# Exploring side chain changes in a nanobody against thioredoxin 1

The target is thioredoxin 1 from an unclassified Pseudomonas.

Target sequence: MQTAYQPETFDHDTLLHDSGLLLMEFGTNWCVHCQAARQYLLPVLAEYPQVRHLQIEDGPGRRLGRAYKVKLWPTMVFLRDGQEVARLVRPSHTGLIEEAFEQLAGQG

Starting nanobody, numbered sequentially along the chain: QVQLQESGGGLVQAGGSLRLSCVASGRVTSEYIFVWFRQAPGKERKFVAAIDKDGTNYAESVKGRFTISRDNAKNTVHLQMNSLKPEDTAVYYCHSLLQGSDESYWGKGTQVTVSS

Computed backbone of the complex, before any changes:
Amino acid sequence: MQTAYQPETFDHDTLLHDSGLLLMEFGTNWCVHCQAARQYLLPVLAEYPQVRHLQIEDGPGRRLGRAYKVKLWPTMVFLRDGQEVARLVRPSHTGLIEEAFEQLAGQG
Amino acid sequence: QVQLQESGGGLVQAGGSLRLSCVASGRVTSEYIFVWFRQAPGKERKFVAAIDKDGTNYAESVKGRFTISRDNAKNTVHLQMNSLKPEDTAVYYCHSLLQGSDESYWGKGTQVTVSS
């Protein structure tokens, strides 16, 4: 499991043509809320190995964060075949995360 | 615009303490995040401590020794550095940013030198 946010390696247009199930998590390695949210995300993420998880660094000059209009960290964007199907901002319990993964993987 | 000015650096013996200040001029709201970074000669700039309206975060190497705090009335952020080690020797930079925007500000840095 990736535990560190990294600079983006692709642009928004590339994501729009990507296929499969993806969780993009925007944040920073020093972000207070990012640390707190990890405890709720990790148990649920472990039950969905088919979902690719990318931790994308956000901040000044980061184009993906601007493209997805990320305002608070962490923001979790759930993509099916390049299309956003759910998002969570600073989730505070596992139930919200479980619902988002079910929407992503359950074709809901 | 926001401008940041650090102060409080200097020479101190190992085991000693210093208190750094970062004064922000301009309009700074509680939504601005403040981060201390440090950079030793020839090394990359590294995270030290961060504070926002909801809490604080610290690099593992400084936990228990450094404390970040914020005085909103004076638009000032402090870094209290206790039990200093020679490894803490660096230029310390104050950084401020607003989440979800391109606003990003850096101070010019203040030198901290810890002698053995």
């Amino acid at each position: 499991m990736q535990t560190a946010y990294q600079p983006e390696t692709f642009d928004h247009d590339t994501l729009l043509h990507d296929s499969g199930l993806l969780l993009m998590e925007f944040g920073t390695n020093w972000c207070v809320h990012c640390q707190a949210a990890r405890q709720y995300l990790l148990p649920v993420l472990a039950e969905y190995p088919q979902v690719r998880h990318l931790q994308i660094e956000d901040g000044p000059g980061r184009r993906l964060g601007r493209a997805y209009k990320v305002k608070l960290w962490p923001t979790m964007v759930f993509l099916r075949d390049g299309q956003e199907v759910a998002r969570l901002v600073r989730p505070s319990h596992t139930g919200l995360i479980e619902e988002a993964f079910e929407q992503l993987a359950g074709q809901g | 615009q926001v401008q940041l000015q650090e102060s409080g650096g200097g020479l101190v013996q190992a085991g000693g303490s210093l208190r750094l200040s970062c004064v922000a001029s301009g309009r700074v709201t509680s939504e601005y995040i403040f981060v201390w970074f440090r950079q030793a000669p020839g090394k990359e700039r590294k995270f030290v401590a961060a504070i926002d309206k909801d809490g604080t975060n610290y690099a593992e190497s400084v936990k228990g020794r450094f404390t970040i705090s914020r005085d909103n009335a004076k638009n000032t952020v402090h870094l209290q550095m206790n039990s200093l080690k020679p490894e803490d020797t660096a230029v310390y930079y104050c950084h401020s940013l607003l989440q979800g925007s391109d606003e990003s500000y850096w101070g010019k840095g203040t030198q901290v030198t810890v002698s053995s």

Every structure and outcome here comes from a computer prediction, not from a laboratory measurement.

## Round 1: Leu97 to Ile

The nanobody's Leu97, in CDR3, rests against the target's Trp30 and Trp73. With Ile in its place, computed binding stays about level, and the starting design remains the running best.

Ile97 reaches the same tryptophans, as suits a hydrophobic residue of equal size. Elsewhere, the nanobody's Asn57 gains contact with target Val32, while its Gln99 loses a hydrogen bond to the backbone of target Trp73. These shifts may offset each other.

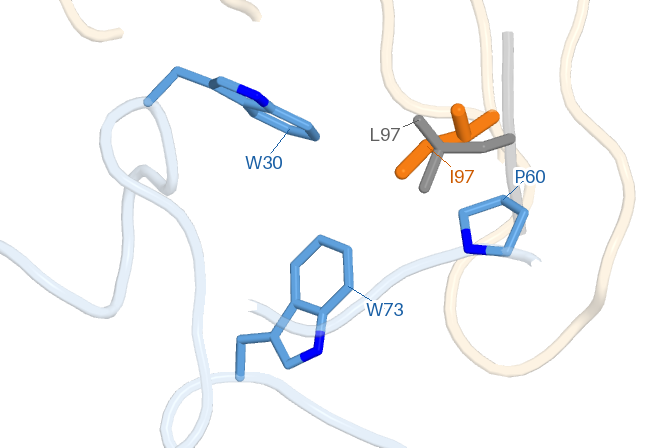
Leu97 to Ile near target Trp30, Pro60 and Trp73, with the old side chain in gray, the new one in orange and the target's residues in blue. The close-ups each come from a single predicted structure, whose polar contacts are dashed; the text counts only contacts that most of the models share.

## Round 2: Asn57 to Leu

In CDR2, Asn57 forms a hydrogen bond with the backbone of target Trp30. Changing it to Leu is predicted to be harmful, so Asn stays.

The model cannot place this variant reliably, which leaves no new contacts to read. Leu is close to Asn in size but has no polar group, so the loss of that hydrogen bond is a plausible cause.

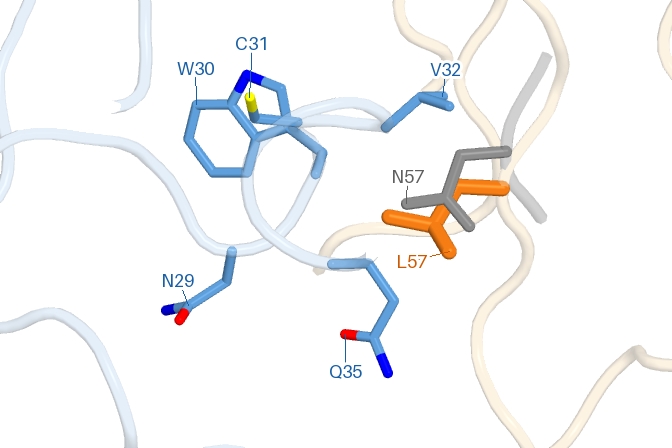
Asn57 to Leu beside target Trp30, Cys31 and Val32.

## Round 3: Gly100 to Asp

Gly100 of CDR3 only grazes the target's Arg66, Val70 and Lys71. When it becomes Asp, the modelled interface deteriorates, and the change is dropped.

No dependable bound arrangement emerges. An acid might seem well suited to the nearby Arg and Lys, but the loop may need glycine's flexibility or lack room for a side chain.

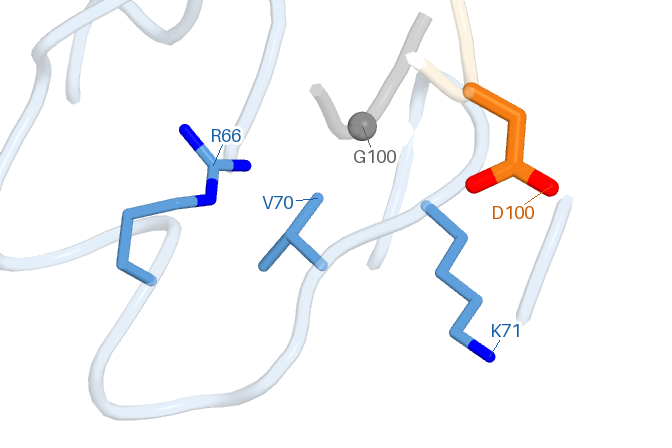
Gly100 to Asp with target Arg66, Val70 and Lys71.

## Round 4: Leu97 to Arg

This round puts Arg in place of the nanobody's Leu97, which lies against target Trp30 and Trp73. The variant is less likely to bind, by the model, and is set aside.

Its position on the target is uncertain. Arg can stack against aromatic rings, but here its long, charged side chain probably fits poorly in a space that accommodates Leu or Ile.

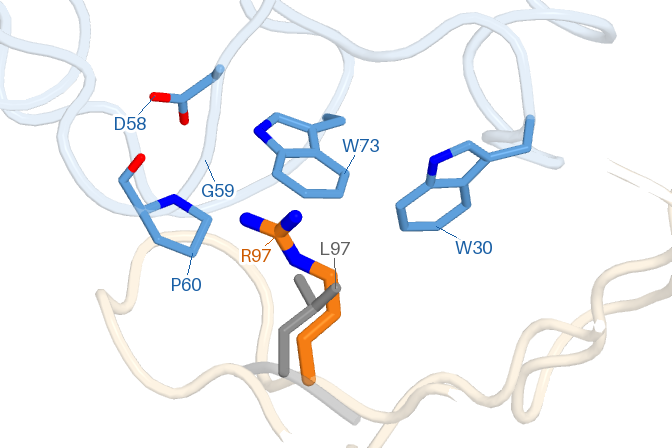
Leu97 to Arg among target Trp30, Asp58, Pro60 and Trp73.

## Round 5: Asp54 to Asn

Asp54, in CDR2, touches and hydrogen-bonds to target His33, and forms a salt bridge with target Arg90. Computed binding goes down with Asn, so the starting design is retained.

The prediction offers no trustworthy complex. Asn keeps nearly the same shape while removing the negative charge, which suggests that the charge matters near Arg90.

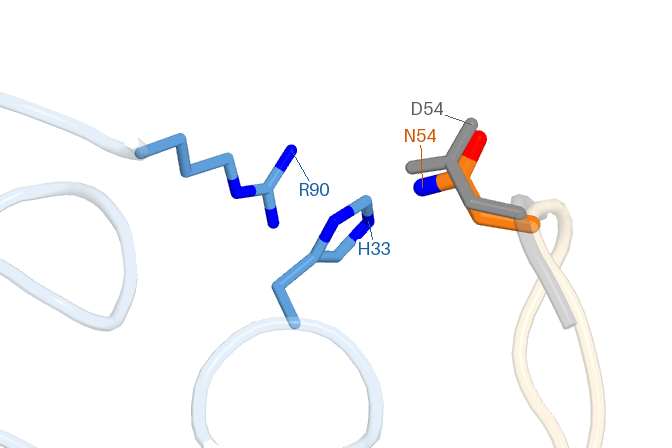
Asp54 to Asn next to target His33 and Arg90.

## Round 6: Asn57 to Gln

The nanobody's Asn57, hydrogen-bonded to the backbone of target Trp30, now becomes Gln. This design comes out behind in the prediction and is not kept.

The model is unsure how it would dock. Gln retains the amide but holds it one carbon farther out. Taken with the Leu result, this suggests that the position needs both a polar group and the right reach.

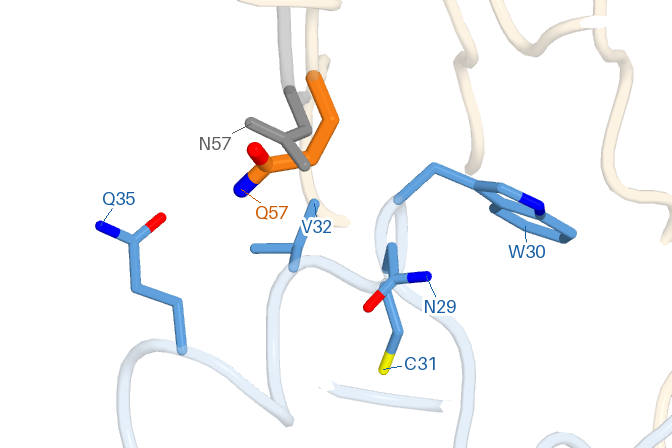
Asn57 to Gln alongside target Trp30, Cys31 and Val32.

## Round 7: Gly100 to Ala

Ala replaces the nanobody's Gly100, which sits in light contact with target Arg66, Val70 and Lys71. The change is predicted to be harmful, and Gly remains.

Again the binding geometry is unresolved. Since even a methyl group is unfavorable, the trouble with Asp probably went beyond charge. Tight space, or a backbone shape that favors glycine, would explain both results.

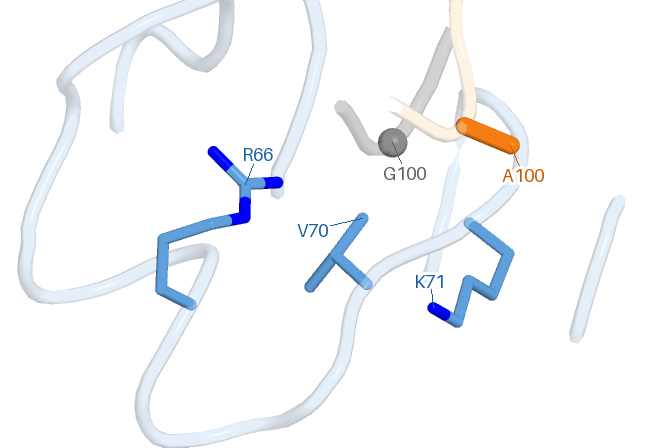
Gly100 to Ala near target Arg66, Val70 and Lys71.

## Round 8: Ala50 to Asn

Ala50, in CDR2, just brushes target Trp30. With Asn here the modelled interface deteriorates, leaving the starting design as the running best.

There is no reliable structure to inspect. One possibility is that a polar amide beside the tryptophan ring gives up its water without finding a hydrogen-bond partner.

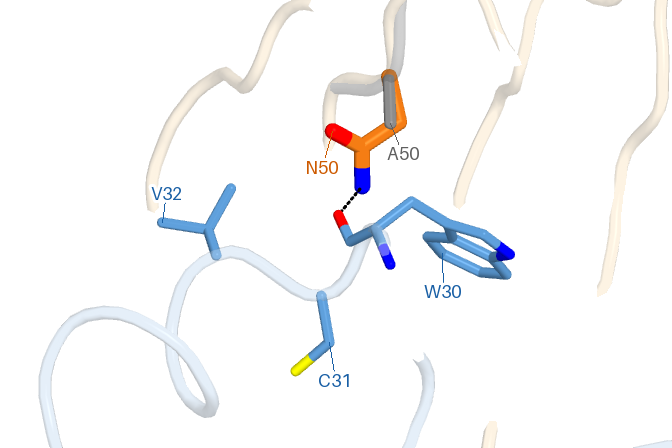
Ala50 to Asn beside target Trp30, Cys31 and Val32.

## Round 9: Leu97 to Gly

Changing the nanobody's Leu97 to Gly removes the side chain that meets target Trp30 and Trp73. Computed binding goes down, and the change is discarded.

The model settles on no convincing placement. Gly probably leaves a gap beside the tryptophans, and it may also loosen CDR3.

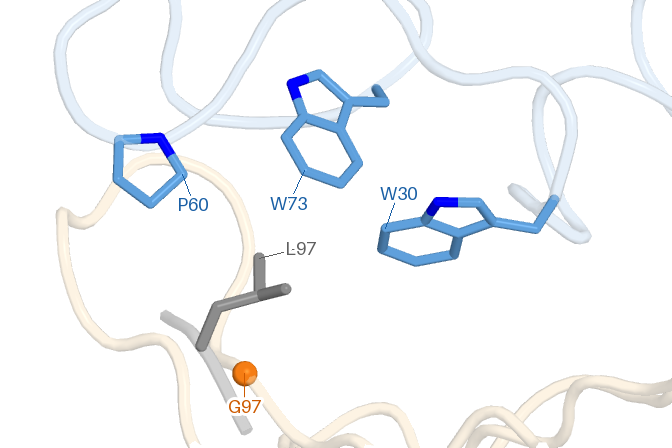
Leu97 to Gly with target Trp30, Pro60 and Trp73.

## Round 10: Asp54 to Glu

The nanobody's Asp54, partner to target His33 and Arg90, is lengthened to Glu. By the model, the result is less likely to bind, so Asp stays.

The predicted complex is too uncertain to interpret. The charge is preserved, so the extra length or flexibility may be what this particular design fails to accommodate.

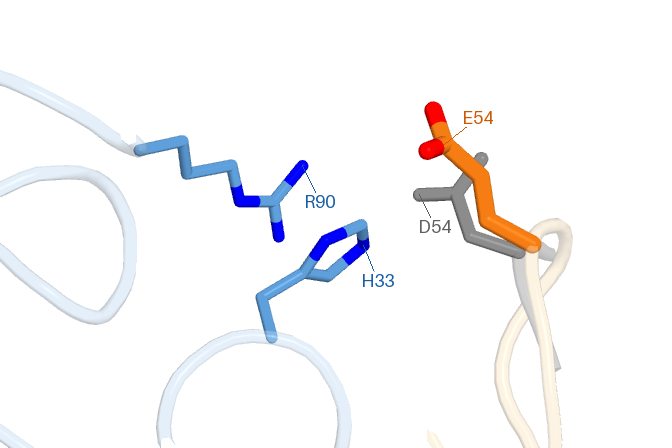
Asp54 to Glu near target His33 and Arg90.

## Round 11: Ala50 to Pro

Here Pro replaces the nanobody's Ala50, which has only marginal contact with target Trp30. The modelled interface improves, and the Pro50 design becomes the running best.

Pro50 nestles against both Trp30 and Val32 of the target. Its compact ring adds nonpolar surface where the polar Asn did poorly, and it may stiffen the start of CDR2. The nanobody's Lys53 also no longer lies close to target Arg90, which may relieve repulsion between their positive charges.

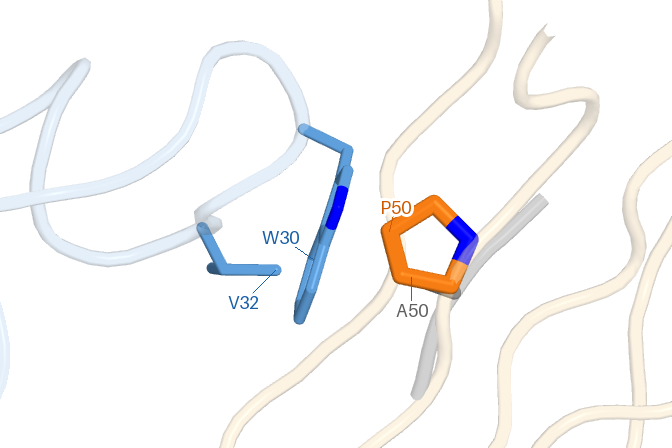
Ala50 to Pro beside target Trp30 and Val32.

## Round 12: Leu97 to Gly, with Pro50

In the running best, Leu97 still leans on target Trp30 and Trp73, and it is again changed to Gly. Computed binding goes down sharply, so the Pro50 design stands.

The model finds no credible way to seat the variant. Gly is now unfavorable in both backgrounds, which supports the idea that the tryptophans need a hydrophobic side chain at position 97.

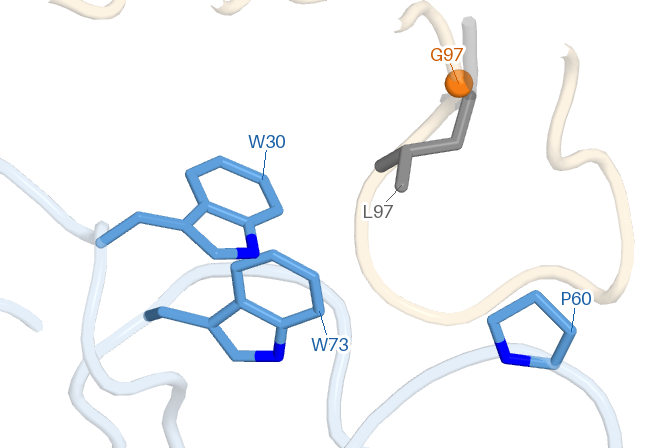
Leu97 to Gly in the Pro50 design, with target Trp30, Pro60 and Trp73.

## Round 13: Asp54 to Glu, with Pro50

In the Pro50 design, Asp54 touches and hydrogen-bonds to target His33 but has no salt bridge to target Arg90. Changing it to Glu is predicted to be harmless, though it offers no clear gain and is not carried forward.

Glu54 keeps the His33 contacts and reaches Arg90 to form the salt bridge. An added charge pair evidently need not improve the prediction. The same change was unfavorable in round 10, so Pro50 seems to make the interface more tolerant of the longer acid.

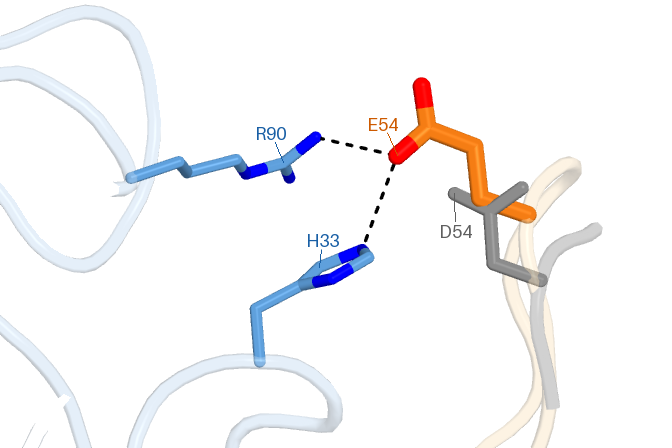
Asp54 to Glu in the Pro50 design, with target His33 and Arg90.

## Round 14: Gly100 to Asp, with Pro50

Gly100 of the running best, still skimming target Arg66, Val70 and Lys71, is changed to Asp. The variant comes out far behind in the prediction and is dropped.

Its docking cannot be established with confidence. Pro50 does not make room for this change, consistent with a local need for glycine in CDR3.

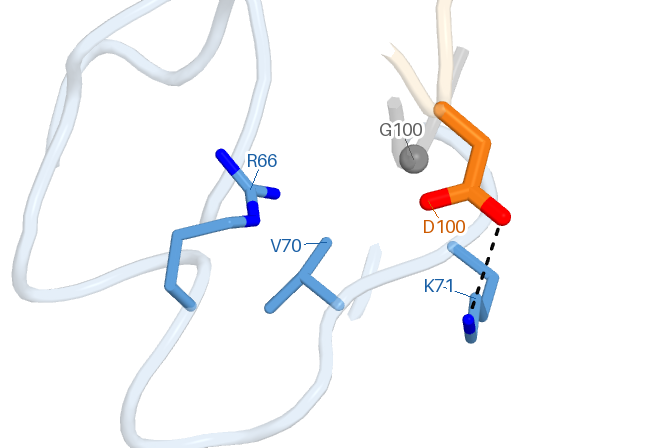
Gly100 to Asp in the Pro50 design, with target Arg66, Val70 and Lys71.

## Round 15: Ile33 to Tyr

Ile33, in CDR1, sits against target Trp30. Tyr at this position is predicted to be harmful, and the running best keeps Ile.

Tyr33 contacts target Trp73 as well as Trp30, so the contacts alone do not explain the decline. The larger ring may crowd its neighbors, but that is only a guess.

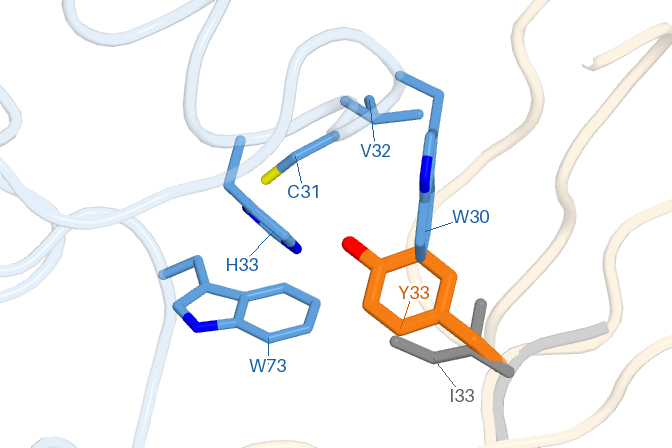
Ile33 to Tyr near target Trp30, Val32, His33 and Trp73.

## Round 16: Glu103 to Asp

Glu103 of CDR3 makes only glancing contact with target Pro60. Shortening it to Asp leaves computed binding essentially unchanged, and the running best is retained.

Asp103 is just as peripheral. With the same charge and so little contact, the two acids probably look alike to the target.

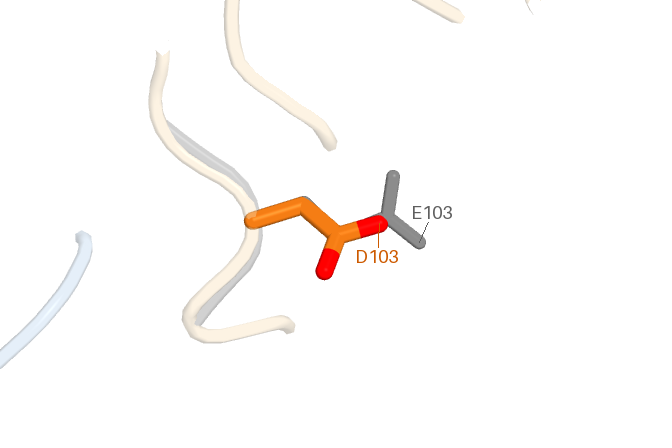
Glu103 to Asp, with no target residue close enough to be drawn.

## Round 17: Gln99 to Ser

Gln99, in CDR3, lies along target Leu72 and Trp73 and hydrogen-bonds to the Trp73 backbone. With Ser, the design comes out about even in the prediction, so Gln stays.

Ser99 still touches Trp73, gives up Leu72, and hydrogen-bonds to the backbone of target Lys71 instead. One polar contact appears to substitute for another, suggesting that Gln's particular hydrogen bond is dispensable.

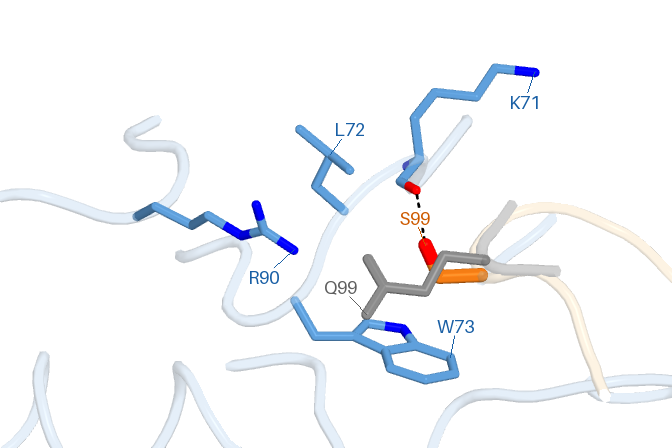
Gln99 to Ser beside target Lys71, Leu72 and Trp73.

## Round 18: Leu97 to Ile, with Pro50

The nanobody's Leu97, in contact with target Trp30 and Trp73, is changed to Ile in the Pro50 design. Computed binding goes up, and the design with Pro50 and Ile97 becomes the running best.

Ile97 keeps both tryptophans and adds target Pro60, while the nanobody's Asp52 gains a hydrogen bond to target His33. This change made little difference in round 1. Pro50 may shift the fit enough for Ile's different branching to become useful, which shows why a neutral change can be worth retesting in a new background.

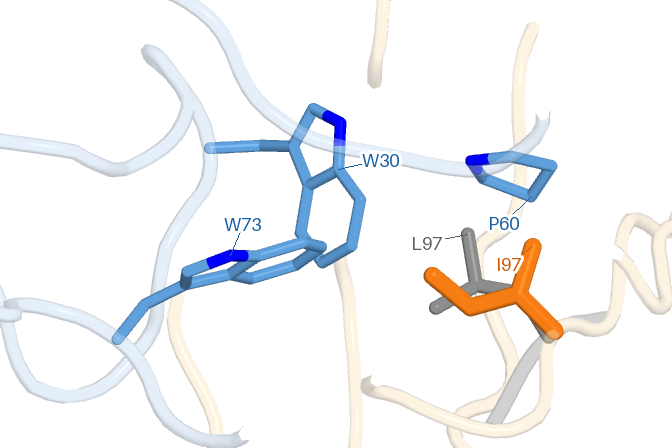
Leu97 to Ile in the Pro50 design, with target Trp30, Pro60 and Trp73.

## Round 19: Gln99 to Ile

In the running best, Gln99 now rests along target Lys71, Leu72 and Trp73, without its earlier backbone hydrogen bond. When it becomes Ile, the modelled interface improves, and the change is kept.

Ile99 holds those contacts and extends them to target Val70. The nanobody's Asn57 also gains a hydrogen bond to the backbone of target Cys31. Polar Gln and Ser both seem adequate at position 99, but a branched hydrocarbon probably matches this largely nonpolar stretch more closely.

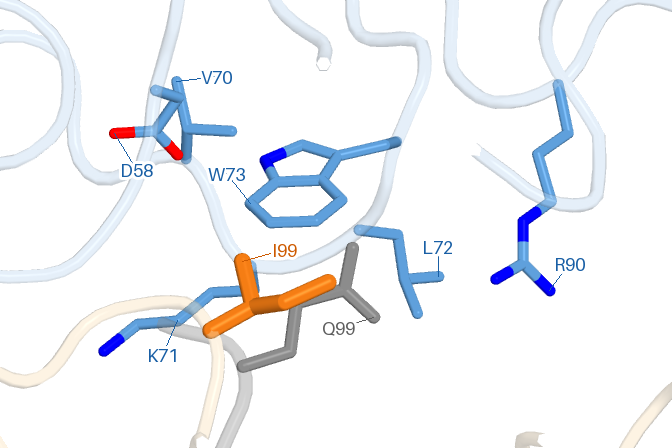
Gln99 to Ile with target Val70, Lys71, Leu72 and Trp73.

## The final design and what this target wants

The best design overall combines Ala50 to Pro, Leu97 to Ile and Gln99 to Ile. It comes out far ahead of the start in the prediction, and its interface is modelled with confidence.

Final nanobody sequence: QVQLQESGGGLVQAGGSLRLSCVASGRVTSEYIFVWFRQAPGKERKFVAPIDKDGTNYAESVKGRFTISRDNAKNTVHLQMNSLKPEDTAVYYCHSILIGSDESYWGKGTQVTVSS

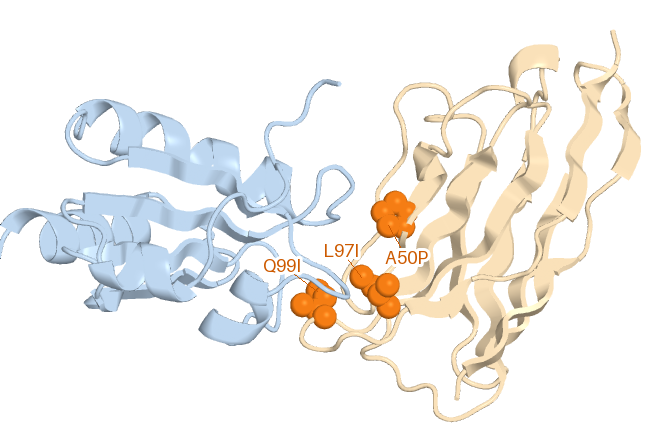
The whole final complex, with the target in pale blue, the nanobody in pale orange and the side chains that differ from the start as orange spheres.

The predictions favor close, nonpolar cover for the target's Trp30 and Trp73. The nanobody's Ile33, Val35, Phe47, Pro50 and Ile97 gather around Trp30, while Ile33, Ile97 and Ile99 meet Trp73. Pro50 extends this surface to target Val32, Ile97 to Pro60, and Ile99 along Val70 to Leu72. Compact hydrophobic side chains suit these sites.

Around that core, the model favors well-placed polar groups. The nanobody's Asn57 hydrogen-bonds to the backbone of target Trp30 and Cys31. Its Asp52 and Asp54 pair with target Arg90, and Asp52 also bonds to His33. In CDR3, the backbone of Gly100 bonds to target Arg66, Asp102 bonds to the backbone of target Gly61, and Ser104 touches target Pro60.

The predictions argue against Gly or Arg at nanobody position 97, Asn at 50, Tyr at 33, and Leu or Gln at 57. They favor keeping Gly at 100, where even Ala is unfavorable, and an acid at 54, with Asp the safer choice across backgrounds. Position 103 accepts either acid.